Side-chain choices for a minibinder against a Fur family regulator

How do you grip a surface made largely of long, charged side chains and exposed loop backbone? Such groups are comfortable in water, so a binder has to repay the cost of covering them with well-placed partners. That was the problem at this arginine-rich site on a ferric uptake regulator (Fur family) from Chlorobiaceae, and the binder was an 87-residue helical miniprotein. All structures and binding effects here were computed, and none should be taken as an experimental finding.

Target sequence: MNAYLEKLREGGLKVTARRRAIIELFLNRNGALSPQDVQSSLKTRFSQCGLPGVYRNLDAMAACGILFRIVSFGSERRYALCRAADRSKHHHHIICVSCGKVGNVTECAFHDGMMVNGFELLNHVVQLNGLCASCAETMRSDQ

Starting binder: NAIIDSIFGDAEEYFYAYLSMIRNAPKSKREALEQDLLDIFDEDYDFLRRNERRSRGKEKEEFRIARLIFKEVTAVWKKIAREAVNQ

Folding the sequences together gives this model.
Amino acid sequence: MNAYLEKLREGGLKVTARRRAIIELFLNRNGALSPQDVQSSLKTRFSQCGLPGVYRNLDAMAACGILFRIVSFGSERRYALCRAADRSKHHHHIICVSCGKVGNVTECAFHDGMMVNGFELLNHVVQLNGLCASCAETMRSDQ
Amino acid sequence: NAIIDSIFGDAEEYFYAYLSMIRNAPKSKREALEQDLLDIFDEDYDFLRRNERRSRGKEKEEFRIARLIFKEVTAVWKKIAREAVNQ
């Protein structure tokens, strides 16, 4: 908890009860949540919780490195908690496409300045999709 | 600016919702509702400030003006909410 609160402060964001509740929600879940999922949870604790405000908070927390936005084929925007021990280090995430479980990936073949197909690499964004162990076992059993 | 218009429209809506809830709540619950409203104002102020910092030129100036107006409007709304807490 405290490390994430410090990330809010470093990003110039005030620590509010709603922002704390959002972090708690993600800490208690190992998975990706939509803004609608977050709104539904916050409505049990707060008398008023509009979806646009939830979007704004999730985007702000993603900009601070507390959350990250998941790339998907659908129109649904989803977020997950960045659980990396050192969030300042270069890392990527792997997402279970079945249950949304998130893993941290530090192995990367790319670095800034390397030559790729005759281009100088300036930056990269990587999201890996896979199946967690329990979902992979479940799918093998159902087949 | 659609983002600015959305924030001000949202703020008007949640302000009146909270004002109504405060007026209808037992006195022992009113400060918690007030604090929740103050937190939402702070969150939206942060959003405007963040967009200002990330923007350049004309868009940056639009967000700066919006941030200052939001501060003035919410200052008035905070006084109204505080009065309702004390009634």

Every edit was made in the binder. Each round began from the best design so far, called the parent sequence, and was judged against it.

Round 1 was F47L, at a helix 2 phenylalanine that lay against target R56. Set against the parent sequence, the variant was predicted to be a far weaker binder, and it was dropped. It had no reliable placement on the target. A flat aromatic ring can stack against arginine, and leucine probably could not replace that with hydrophobicity alone.

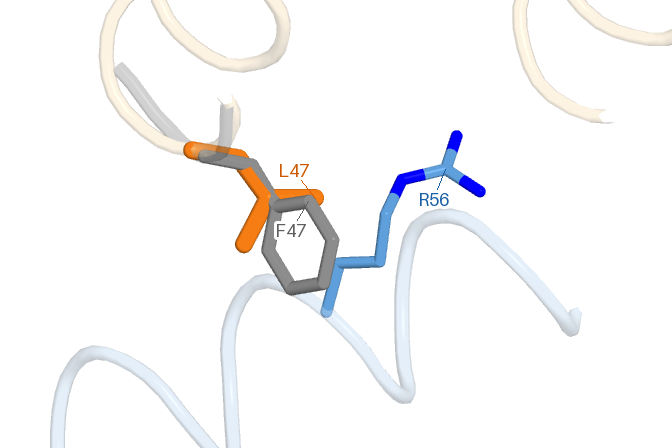
F47L laid onto the earlier design's pose near target R56, with the old side chain gray, the new one orange and target residues blue. Here and below, any dashes link polar atoms that lie close in one sampled model; a bond that most other predictions lack is treated as absent in the text.

Round 2 was D10I/D36E. On helix 1, D10 formed a salt bridge with target R56, while D36 on helix 2 only grazed target R18, F46 and S47. The predicted verdict on binding was greatly improved, and this became the parent sequence. I10 merely brushed target P52 and R56. E36, however, made a salt bridge and a backbone hydrogen bond with target R18, rested against F46, and hydrogen-bonded to both the side chain and backbone of S47. The extra methylene plausibly brought the carboxylate within reach, although neither edit was tried alone.

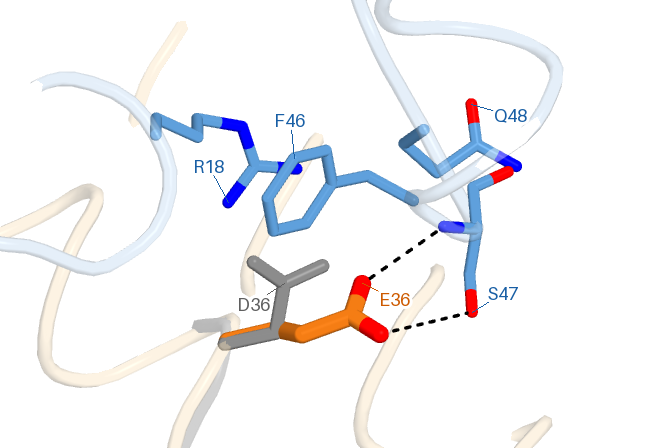
D36E with target R18, F46, S47 and Q48.

Round 3, E36Q/E43R, changed that glutamate beside target R18 and a second one on helix 2. E43 hydrogen-bonded to target T16 and N57 and nestled against T16, R18 and R19. Under these edits, interaction with the target was expected to be strongly disfavoured, so the parent sequence stayed. No dependable complex emerged. Neutralizing one acid and placing a positive charge beside two target arginines could both have contributed.

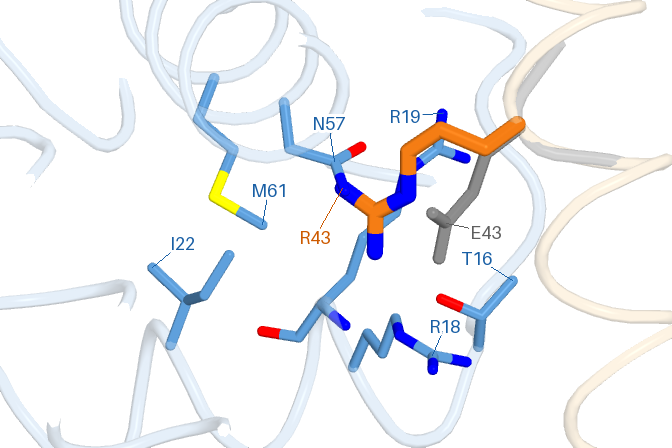
E43R on the earlier design's pose, with target T16, R18, R19 and N57 among the residues drawn.

Round 4 made E43D alone, at the same contact with target T16, R18, R19 and N57. The prediction put it far behind the parent sequence, and it was discarded. Its binding geometry was uncertain. Since aspartate kept the charge, the likely problem was a side chain too short to reach the hydrogen-bond partners.

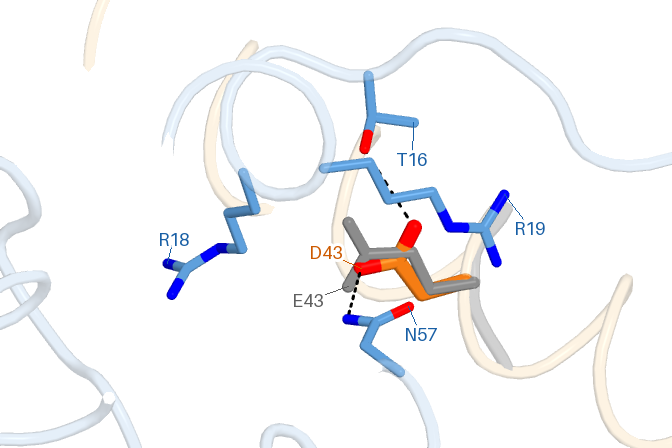
E43D with target T16, R18, R19 and N57.

Round 5 was I10Q/Y18E, both on helix 1. I10 had only glancing contact with target P52 and R56, whereas Y18 lay against target S47 and Q48 and hydrogen-bonded to R18 and the Q48 backbone. The model indicated severely impaired binding, and neither edit was kept. The variant could not be positioned with confidence. Glutamate might suit a nearby arginine but probably could not cover the loop as the ring had, though I10Q may have shared the blame.

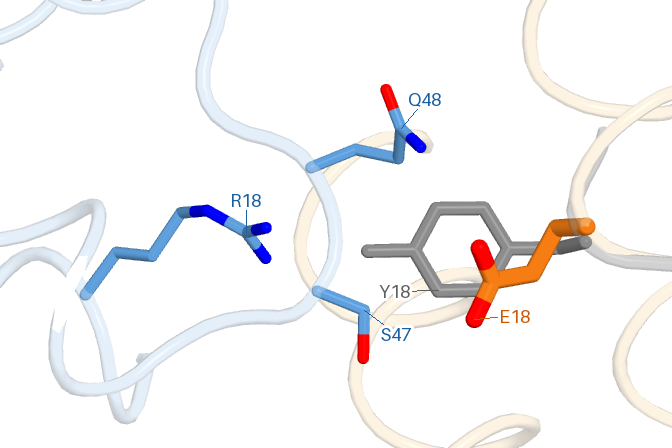
Y18E overlaid on the earlier design's pose, with target R18, S47 and Q48.

Round 6 was D39N/F47Q. On helix 2, D39 touched target T16 and hydrogen-bonded to the A17 backbone, while F47 leaned on target R56. In the calculation this form performed far worse than the parent sequence, which was retained. There was no trustworthy arrangement to inspect. Loss of the ring would fit round 1, and a neutral amide at binder position 39 may also have been a poorer acceptor for a backbone NH.

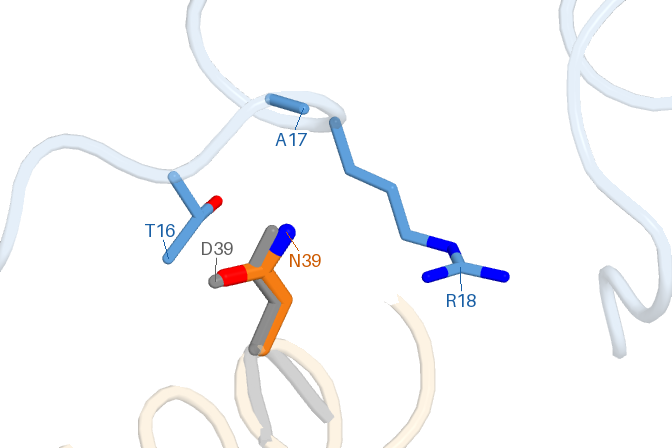
D39N on the earlier design's pose, with target T16, A17 and R18.

Round 7, F47G/R49M, replaced the ring next to target R56 and a helix 2 arginine that skimmed target G12. Compared with the parent sequence, it was modelled as a much weaker binder and set aside. Its contacts could not be established. I would suspect glycine, which removes the side chain and tends to loosen helices, but the two effects were not separated.

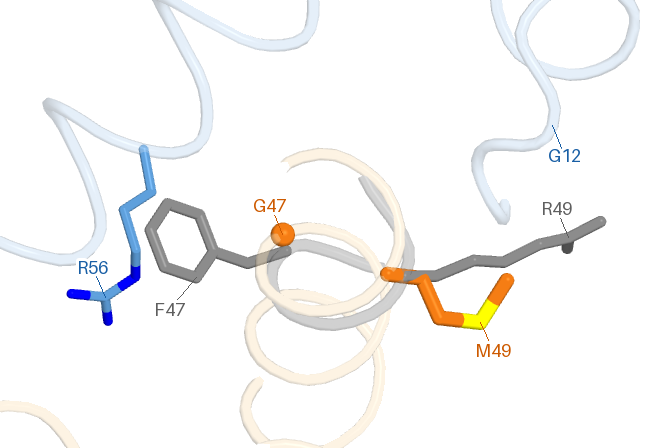
F47G/R49M with target G12 and R56.

Round 8 was E36D/D39K. E36 engaged target R18, F46 and S47, and D39 met target T16 and the A17 backbone. The computed verdict was sharply worsened binding, leaving the parent sequence in place. No clear binding mode was found. Shortening binder residue 36 presumably gave up the reach seen in round 2, while a lysine side chain could not accept a backbone hydrogen bond and added positive charge near a basic surface.

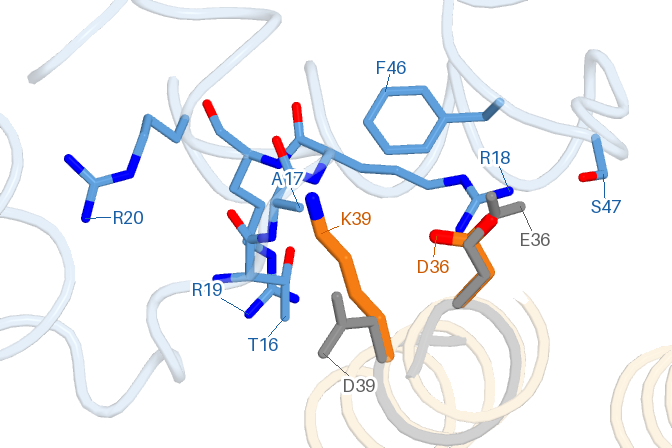
E36D/D39K laid onto the earlier design's pose, with target residues including T16, A17, R18, F46 and S47.

Round 9 was R50L, at a helix 2 arginine in marginal contact with target D59, A60 and A63. With this edit, interaction was predicted to be favoured, and the variant became the parent sequence. L50 settled against target A60 and A63, and binder E43 gained packing against target N57. The small alanine side chains offered a nonpolar patch that leucine probably covered better than a flexible, charged arginine.

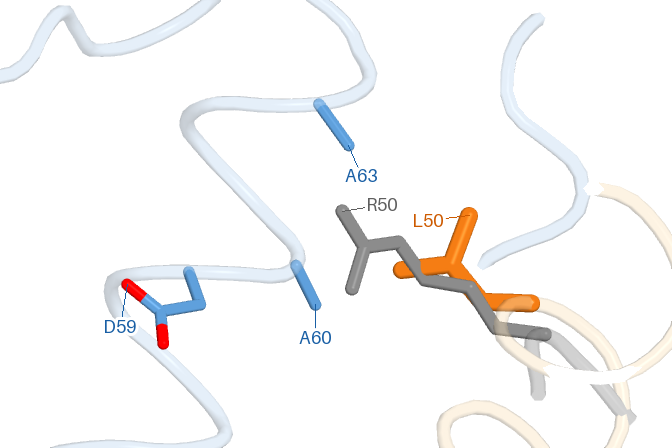
R50L with target D59, A60 and A63.

Round 10 was D46A/R49M. On helix 2, D46 paired with the charge of target R19, lay against L13 and R19, and hydrogen-bonded to the K14 backbone. Binder R49 now touched target G12 and hydrogen-bonded to its backbone. The pair was expected to come out well behind the parent sequence, by a large margin, and was not adopted. No convincing complex was obtained. Alanine could make neither of the aspartate's polar interactions, which seemed the likelier cause, although R49M was never tried alone.

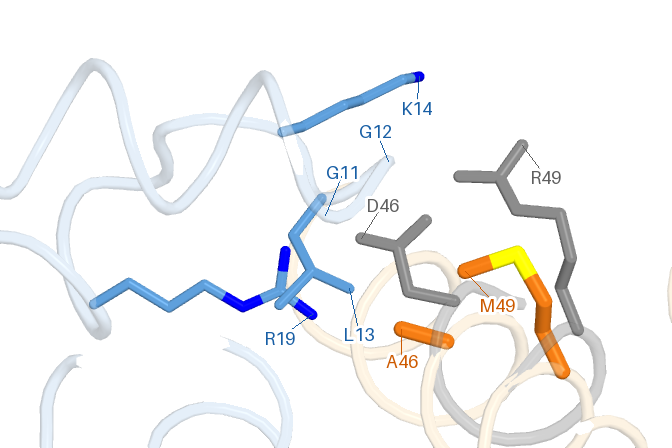
D46A/R49M with target G11, G12, L13, K14 and R19.

Round 11 was I7Y/E36N. I7 on helix 1 sat against target R56, and E36 linked target R18 with the F46 and S47 loop. The model reported heavily impaired binding, so the parent sequence stood. The variant's position remained unresolved. Asparagine lacked both the charge and the length of glutamate, and tyrosine may have been too bulky for binder position 7.

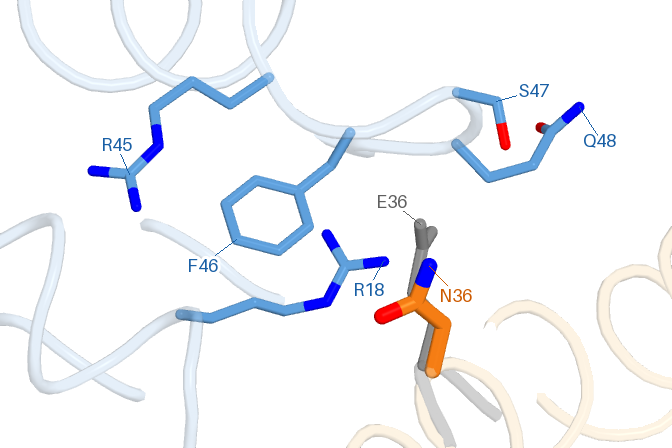
E36N with target R18, R45, F46, S47 and Q48.

Round 12 was S6D/Y14S on helix 1. S6 scarcely reached target R56, while Y14 rested on target Q48 and hydrogen-bonded to the G50 backbone. This form was predicted to perform about on a par with the parent sequence, and it was not carried forward. Neither new residue kept a consistent target contact. The tyrosine's contacts were apparently dispensable, unless the added negative charge offset their loss.

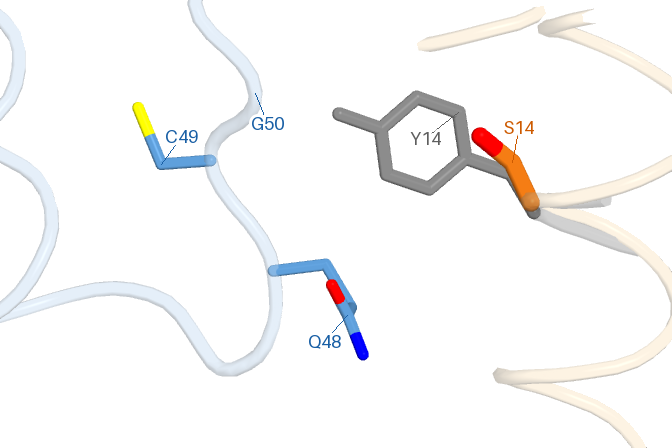
Y14S with target Q48, C49 and G50.

Round 13, E36K/D44N, altered two helix 2 salt bridges, from E36 to target R18 and from D44 to target R56. Next to the parent sequence, the variant was computed to be a far weaker binder and was rejected. It lacked a credible docked structure. Lysine likely repelled target R18 while asparagine gave up the charge pairing with R56, in unknown proportions of the total cost.

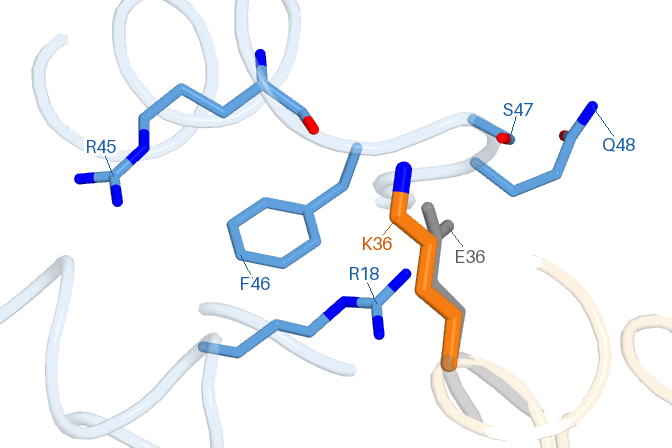
E36K on the earlier design's pose, with target R18, R45, F46, S47 and Q48.

Round 14 was I10D/F47Y. By then I10 lay against target P52, and F47 still met target R56. The modelled verdict was improved binding, and both edits entered the parent sequence. D10 restored the starting salt bridge to target R56. Y47 kept the contact with target R56 and added packing and a hydrogen bond to D59. Elsewhere, binder S6 gained a hydrogen bond to target R56, and binder E43 a backbone hydrogen bond to target R19. Keeping the ring while adding a hydroxyl plausibly helped, but so might the recovered salt bridge.

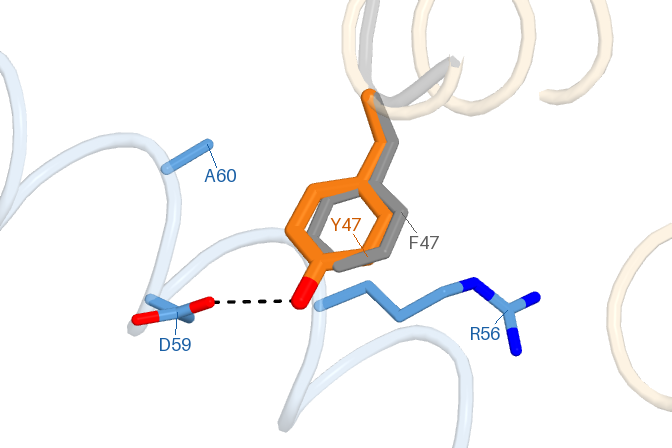
F47Y with target R56, D59 and A60.

Round 15 was D42E/E43R. D42 on helix 2 lay along target K14 in a salt bridge, and E43 sat among target T16, R18, R19 and N57. Interaction was predicted to be strongly disfavoured under these edits, and the parent sequence was unchanged. No new contacts could be assigned reliably. The charge reversal shared with round 3 was the natural suspect, leaving the milder D42E unjudged.

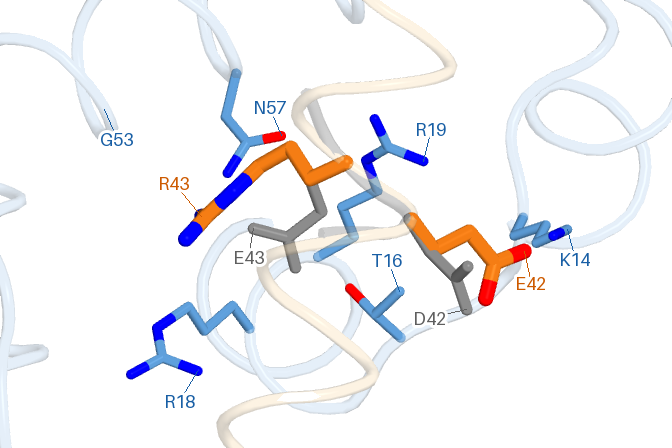
D42E/E43R overlaid on the earlier design's pose, with target K14, T16, R18, R19, G53 and N57.

Round 16 was R49P, at the arginine that hydrogen-bonded to the backbone of target G12. It was expected to come out roughly level with the parent sequence, which was kept. P49 had no persistent target contact, and binder D46 lost its packing against target R19. The G12 bond therefore seemed to matter little. Proline usually strains a helix, and the contacts did not explain why it was tolerated here.

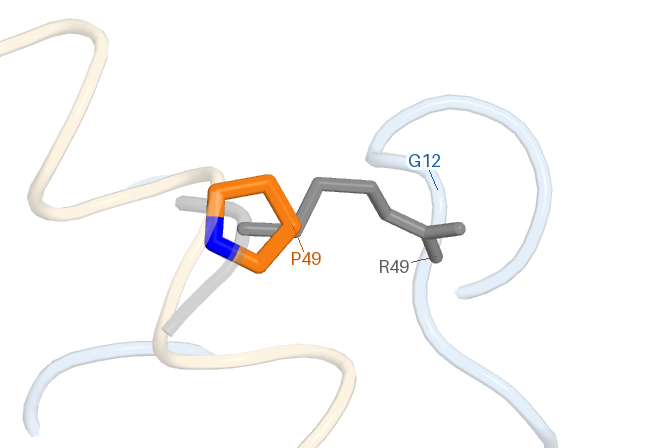
R49P with target G12.

The best design overall was the one from round 14. It differed from the start by D36E/F47Y/R50L, had a confidently modelled interface, and was predicted to bind far better than the starting binder.

Final binder: NAIIDSIFGDAEEYFYAYLSMIRNAPKSKREALEQELLDIFDEDYDYLRLNERRSRGKEKEEFRIARLIFKEVTAVWKKIAREAVNQ

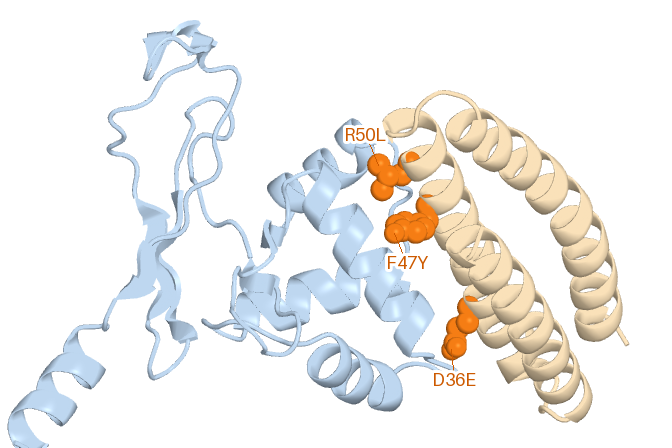
The whole final complex, with the target pale blue, the binder pale orange and the side chains that differ from the start as orange spheres.

For this target, the predictions favoured an acidic face on helix 2 with side chains of suitable length. The clearest case was binder E43, beside target T16, R18, R19 and N57, where even aspartate fared badly. Glutamate was also preferred at binder position 36, reaching target R18 and S47, though that evidence came from paired edits. Binder D39 met the target A17 backbone, and binder D42, D44 and D46 paired with target K14, R56 and R19 respectively. Their individual contributions were not isolated.

Around target R56, the predictions favoured an aromatic ring at binder position 47, with the best result from Y47 alongside D10 and I7. They also favoured a nonpolar L50 over target A60 and A63 and, less certainly, Y18 against target S47 and Q48. Binder positions 6, 14 and 49 looked more forgiving. The changes to avoid, by these predictions, were shortening or neutralizing the helix 2 acids, swapping them for lysine or arginine, and removing the ring at binder position 47.